Side-chain substitutions in a nanobody directed at a putative Se/S carrier protein-like domain

The target is a putative Se/S carrier protein-like domain-containing protein from the Terrabacteria group, of which the sequence studied here may be a single domain.

Target sequence: MLRKKKPAFIIAFDATTQAMATDKLCAKNGLPGRLIPVPREITAGCGFAWKSAPEDKTILIEALTKEGIEWASTHILEI

Starting nanobody (VHH): DVQLVESGGGLVQPGGSLRLSCAASESIFSGNAMAWYRQGPGEQRELVAVITIGDIPIYADSVKGRFTISRDNAKNMVYLLMSNLRPEDTAVYYCNRYRRGPWGQGTQVTVSS

Structure prediction before any mutation:
Amino acid sequence: MLRKKKPAFIIAFDATTQAMATDKLCAKNGLPGRLIPVPREITAGCGFAWKSAPEDKTILIEALTKEGIEWASTHILEI
Amino acid sequence: DVQLVESGGGLVQPGGSLRLSCAASESIFSGNAMAWYRQGPGEQRELVAVITIGDIPIYADSVKGRFTISRDNAKNMVYLLMSNLRPEDTAVYYCNRYRRGPWGQGTQVTVSS
């Protein structure tokens, strides 16, 4: 059964190491979101993206920045 | 009964400093990122700072370089050291875990000449 789509904050990566580092950082720190297969709308070097709620953009981007984790792009998508 | 108690607010002059404290119950504090929010007159409540489980401090752009968030896991306490205060920092300040209610009464900070 199809679930109702809603806005999500998406971080796309250039490399798998960036996605894995993000997953590890978030687990260690209790930060929101999870890895998903990268949505078709997004061109990215890594087949996984980070998905969370739109209101989580600030906490996620600041955390990745402080930890030196780079990313390719960010998006708000309905998925 | 009381799950969150914010304190330390008051009236200060521009450029002044205050240190806010938050006593949280174990159920709110343990295993959670903790945050300070504020709500100015006629405004929506906004995120000010977060301190993660791993002690990573994260700040809204409007307070970077002026505010410092910290946590004491042994005492279930969260603090917000506010420096170089401006009139626009006037608000009721609330403590909670990130993105969850319910809310305490808050502590009033007023920055005025």

The site on the target comprises the helical residues L25, K28 and N29, the following loop of G30, L31 and P32, the loop residue A53, and a largely acidic helical stretch bearing E55, D56, I59, E62, A63, K66 and E67. The nanobody meets it mainly through CDR2 and CDR3. Numbering is sequential along each chain and follows no antibody scheme.

Every structure and effect described here comes from computational prediction, and none is measured. Each step modifies the parent sequence, meaning the best design up to that point, and is compared with it.

The first step, R99S in CDR3, leaves predicted binding essentially unchanged. The arginine rests against target E55 and D56 and forms salt bridges with both, whereas serine only grazes D56. Binder I56 also loses contact with target E67. Although the charge pairing looks ideal, it seems to contribute little, perhaps because water competes for such groups. The parent retains R99.

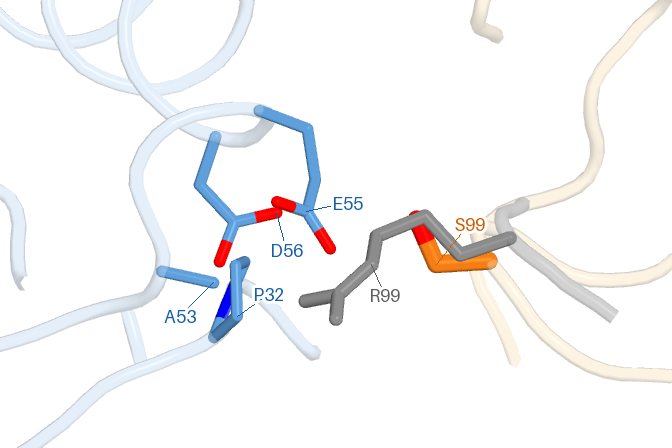
R99S beside target E55 and D56, with the old side chain in gray, the new in orange and target residues in blue. The close-ups each come from a single predicted structure, whose polar contacts are dashed; only those that persist from model to model count as bonds in the text.

At the neighbouring position, Y98V gives a predicted loss. The tyrosine lies against target P32 and I59 and hydrogen bonds to target D56. With valine, the complex cannot be modelled with confidence. A short aliphatic side chain plausibly lacks both the reach and the hydroxyl for these interactions, and Y98 stays.

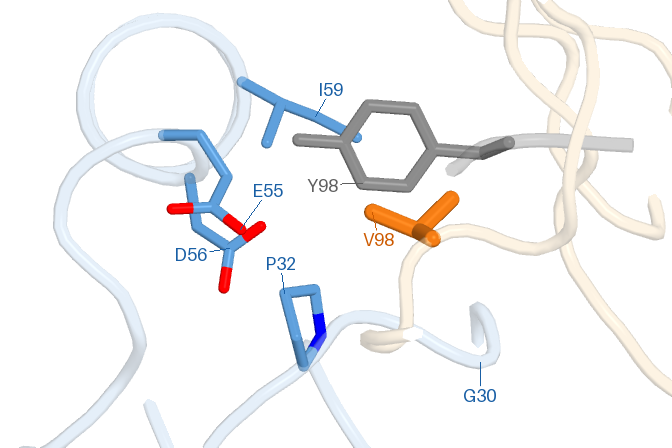
Y98V with target P32, D56 and I59.

In CDR2, T52V is expected to hurt binding. Threonine both touches target N29 and hydrogen bonds to it, while the valine variant has no reliable placement. Because the two side chains are nearly the same shape, the hydroxyl is the likely difference. The substitution is discarded.

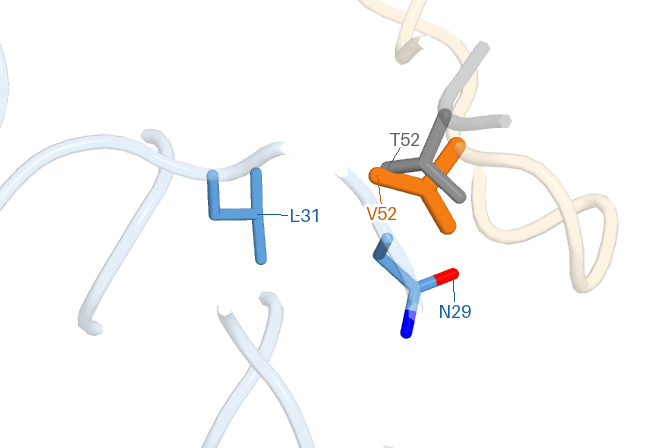
T52V beside target N29 and L31.

Y98I produces a predicted loss, again with an uncertain binding mode. Isoleucine is larger than valine but still offers neither a ring to cover target P32 and I59 nor a polar tip for target D56. Hydrophobicity alone appears insufficient here, and the tyrosine remains.

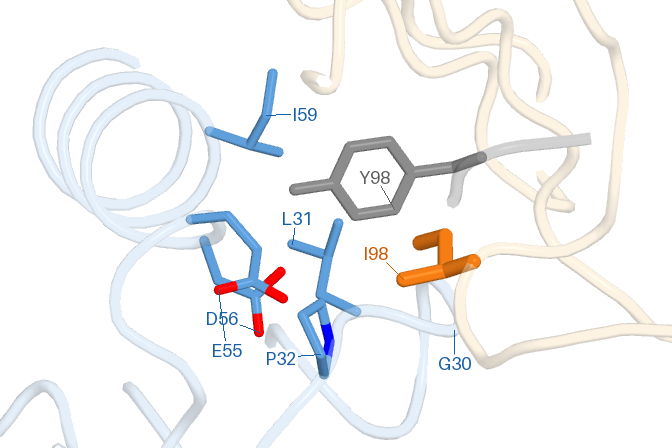
Y98I with target P32, D56 and I59.

G54E, in CDR2, brings a predicted gain. Glycine contributes only a backbone hydrogen bond to target N29. Glutamate preserves that bond and adds side-chain contact with target K28 and N29. The added surface probably helps, and a negative charge should suit the nearby lysine, although no salt bridge is modelled. This variant becomes the parent sequence.

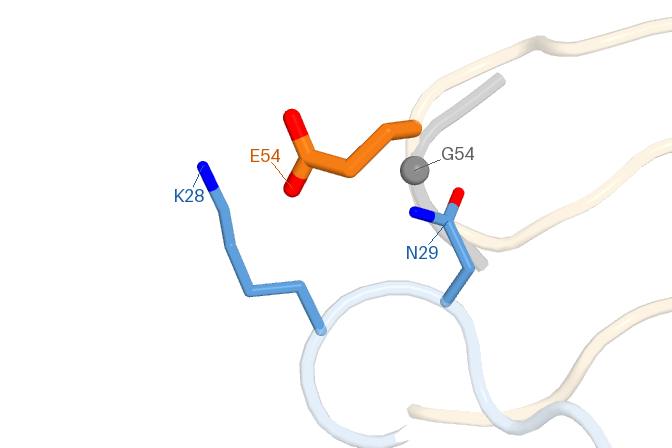
G54E beside target K28 and N29.

A large predicted loss follows from R99M. The arginine's salt bridges to target E55 and D56 give way to a complex with no dependable arrangement. Their removal cannot be the whole explanation, since serine gives them up at no evident cost. A long nonpolar side chain may be poorly suited to this acidic patch. R99 is kept.

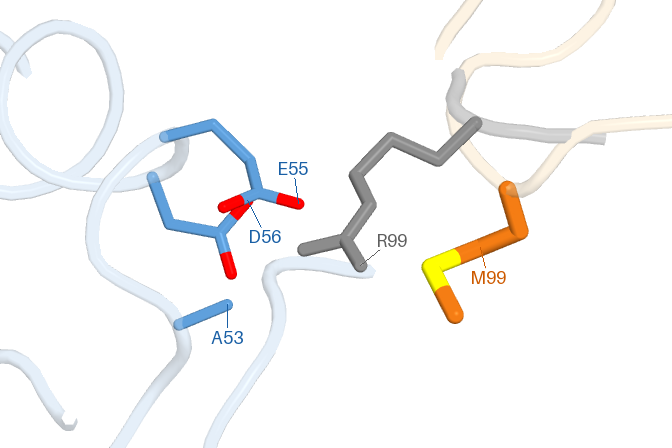
R99M laid onto the parent's pose, near target E55 and D56.

With I56Y, in CDR2, predicted binding stays about level. Isoleucine contacts target K66 in this parent, whereas tyrosine spreads across target L25, N29, L31, A63, K66 and E67 and hydrogen bonds to E67. Binder Y98 also gains a bond to the backbone of target E55. Around target N29, however, binder T52 shifts its hydrogen bond to the backbone, I53 loses contact, and E54 loses its backbone bond. The ring appears to win new surface at its neighbours' expense, and it is not adopted.

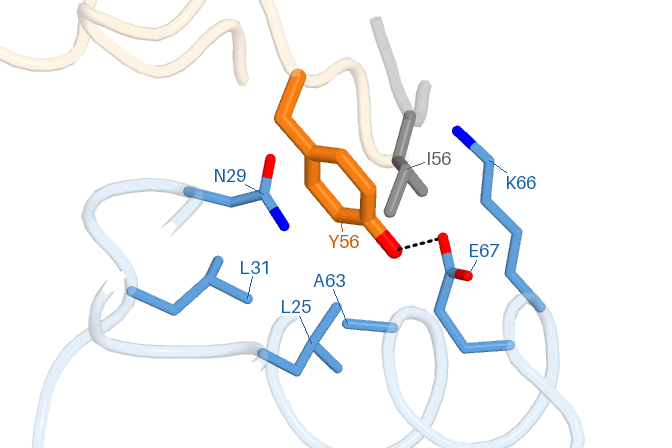
I56Y among target L25, N29, L31, A63, K66 and E67.

I53P, also in CDR2, is expected to hurt severely. The isoleucine sits against target N29, and the proline variant yields no trustworthy complex. Proline restricts the backbone and lacks an amide hydrogen, either of which could disturb a loop that grips N29 partly through its main chain. The parent is unchanged.

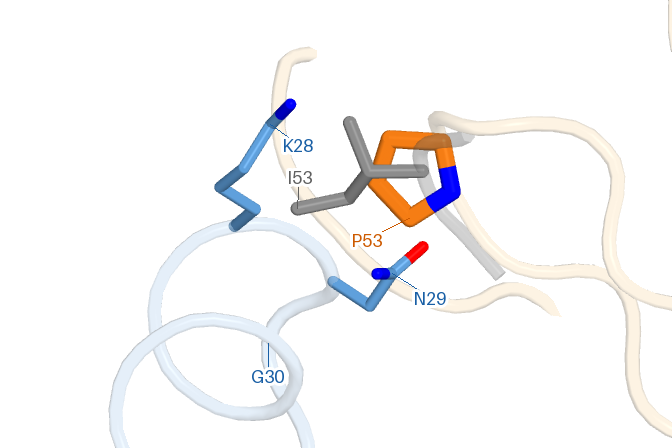
I53P beside target K28, N29 and G30.

The pair A33L+I53P gives a predicted loss. In CDR1, alanine only brushes target N29 and G30, while leucine settles against G30 and L31. Proline scarcely reaches N29, binder E54 loses its backbone bond to that residue, and binder Y98 leaves target P32. The loss is smaller than with I53P alone, suggesting that the leucine partly compensates. Neither substitution is carried forward.

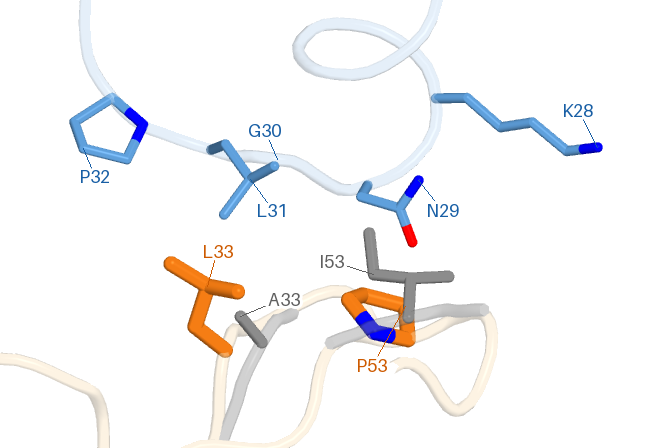
A33L+I53P along the target segment from K28 to P32.

For I56Q+I58N, the predicted loss is large. In the parent, binder I56 contacts target K66, and binder I58 lies on target I59 and E62. With amides at both positions, the nanobody cannot be placed reliably. Removing nonpolar surface from this helix face is a plausible cause, but the two effects cannot be separated. Both isoleucines stay.

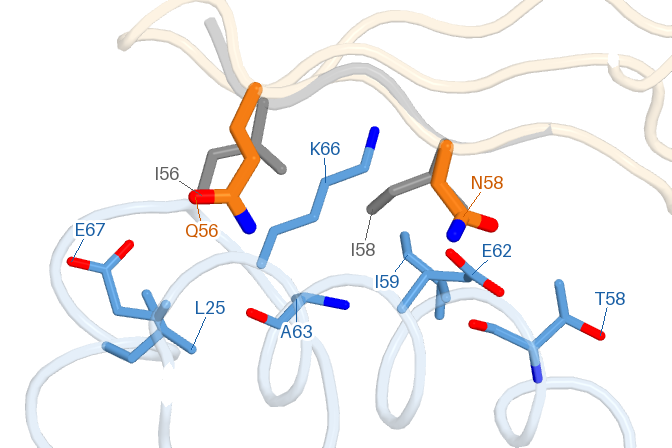
I56Q+I58N laid onto the parent's pose, near target I59, E62 and K66.

I53L+P57D is expected to help. Where isoleucine touches only target N29, leucine also reaches K28 and forms a backbone-to-backbone hydrogen bond with N29. Aspartate keeps the proline's backbone bond to target K66 and adds a salt bridge to that lysine. Elsewhere, binder T52 gains contact with target L31 and binder Y98 with target D56, while binder I56 leaves target K66 and binder R99 no longer lies against target E55. Either substitution could account for the gain, and both enter the parent sequence.

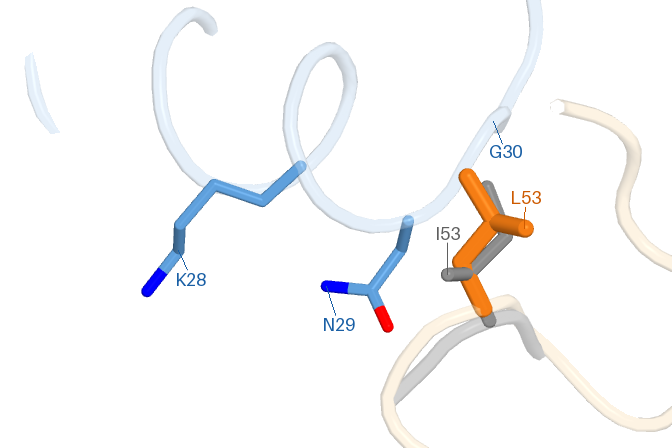
The I53L substitution beside target K28, N29 and G30.

I56L+D57N leads to a large predicted loss. Leucine contacts target A63 and K66 in place of the isoleucine's contact with E67. Asparagine retains the backbone bond to K66 but not the salt bridge. The lost charge may matter, although earlier parents manage with an uncharged proline, so the altered branching at position 56 may also contribute. The pair is set aside.

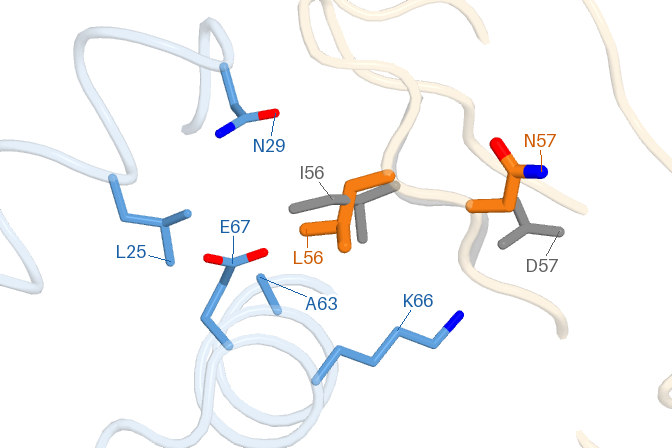
I56L+D57N near target A63, K66 and E67.

A33M yields a predicted gain. Methionine extends onto target G30 and L31, at a loop that alanine hardly reaches. Binder I56 gains contact with target N29, though binder L53 loses target K28 and binder Y98 no longer lies against target P32 and D56, keeping its hydrogen bond to the latter. Together with the earlier leucine, this suggests that a larger nonpolar side chain fills useful space beside the loop. M33 joins the parent sequence.

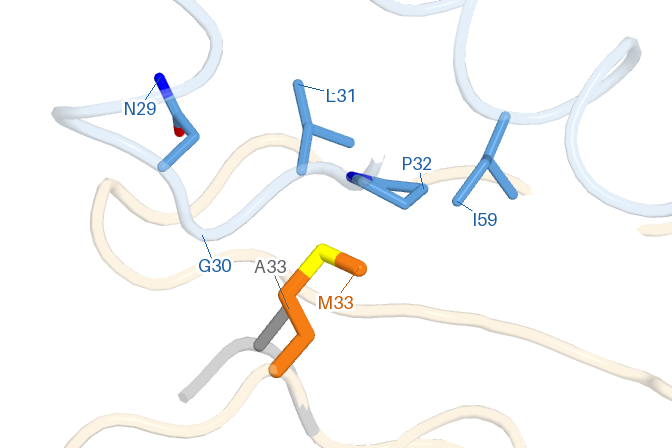
A33M beside target N29, G30 and L31.

R99H makes little predicted difference. Histidine keeps the arginine's contact with target E55 but forms no salt bridge to E55 or D56, while binder Y98 regains close contact with target D56. As with serine, a polar residue appears adequate without the charge pairing. The parent keeps its arginine.

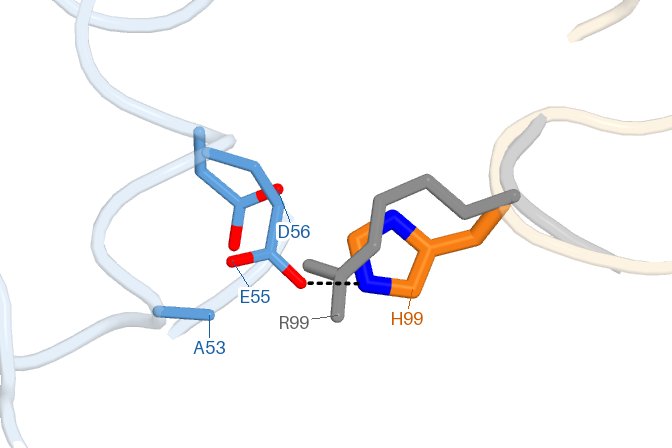
R99H near target E55 and D56.

T52H is expected to hurt substantially. Threonine now fits against target N29 and L31 while hydrogen bonding to N29, and the histidine variant has no well-defined binding mode. Histidine can form hydrogen bonds, but its ring is probably too bulky here. Taken with valine, this implies a need for both small size and polarity, and T52 remains.

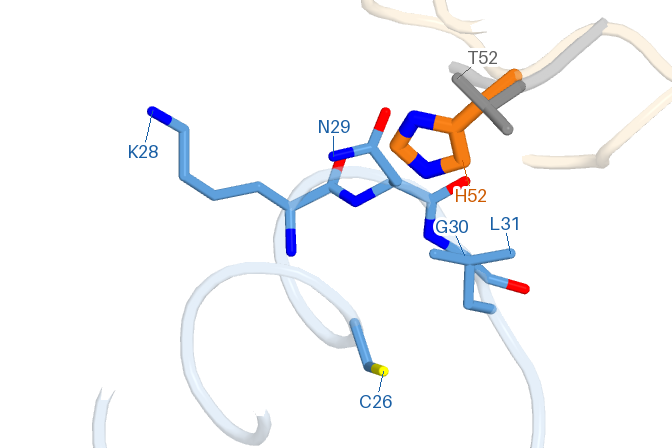
T52H laid onto the parent's pose, near target N29 and L31.

I56S causes a large predicted loss. Serine trades the isoleucine's contacts with target N29 and E67 for a hydrogen bond to K66. Binder M33, I58 and Y98 gain contacts with target I59, A63 and P32 respectively, but binder T52 leaves target L31 and E54 loses its backbone bond to target N29. The isoleucine's bulk may help seat CDR2 between the target helices, and it is retained.

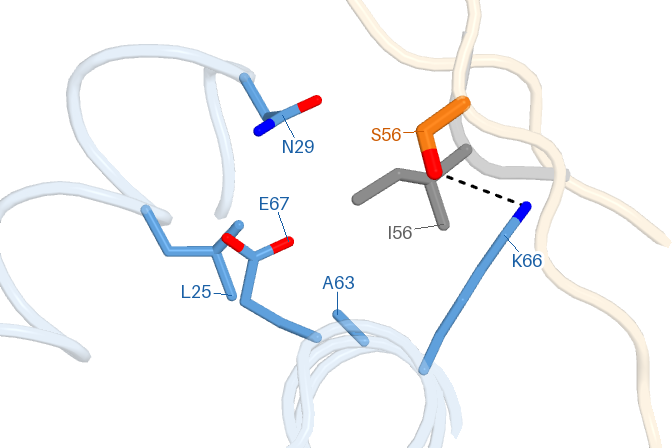
I56S among target N29, K66 and E67.

The predicted loss with I56N is also large. Asparagine hydrogen bonds to target N29 but gives up the isoleucine's close fit against N29 and E67. Binder M33 and I58 shift as they do with serine, and binder R99 adds contact with target D56, yet T52 and E54 suffer the same losses. A new hydrogen bond seems a poor replacement for nonpolar bulk, so I56 stays.

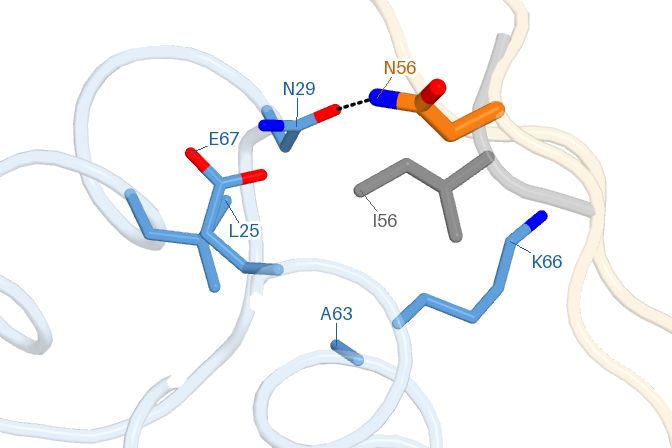
I56N among target N29, K66 and E67.

The best design overall is A33M+I53L+G54E+P57D, which shows a large predicted gain over the starting nanobody and a confidently modelled interface.

Final sequence: DVQLVESGGGLVQPGGSLRLSCAASESIFSGNMMAWYRQGPGEQRELVAVITLEDIDIYADSVKGRFTISRDNAKNMVYLLMSNLRPEDTAVYYCNRYRRGPWGQGTQVTVSS

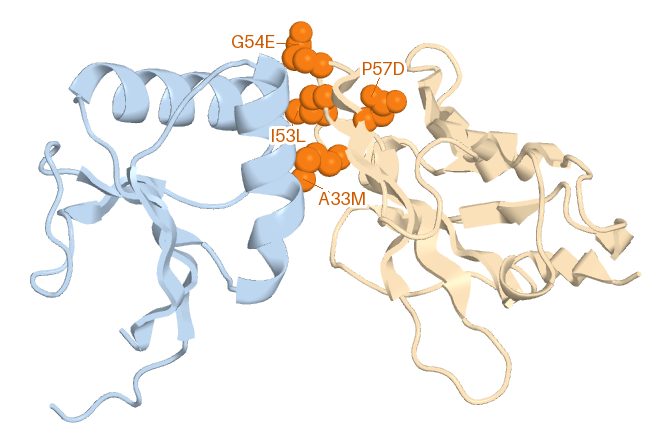
The final complex, with the target in pale blue, the binder in pale orange and side chains that differ from the start as orange spheres.

The predictions favor a binder whose CDR2 closely surrounds target N29. This involves a small hydroxyl-bearing threonine at binder position 52, leucine at 53 and glutamate at 54 beside target K28, with the latter two bonding through their backbones. Along the target helix, they favor isoleucine at binder position 56, where tyrosine is tolerated, and are consistent with an acid at 57 facing target K66 and a hydrophobic residue at 58 over target I59, though neither is tested alone. Framework K64 pairs with target E62 but is never varied. Binder position 33 prefers a larger nonpolar side chain against target G30 and L31, and position 98 prefers tyrosine, which spans target I59 and D56. Position 99 accepts arginine, serine or histidine.

The substitutions to avoid, on these predictions, are valine or histidine at binder position 52, proline at 53, small polar residues at 56, branched aliphatic residues at 98 and methionine at 99, along with the pairs I56Q+I58N and I56L+D57N. Extra contacts appear most valuable when they leave the hydrogen bonds to target N29 intact.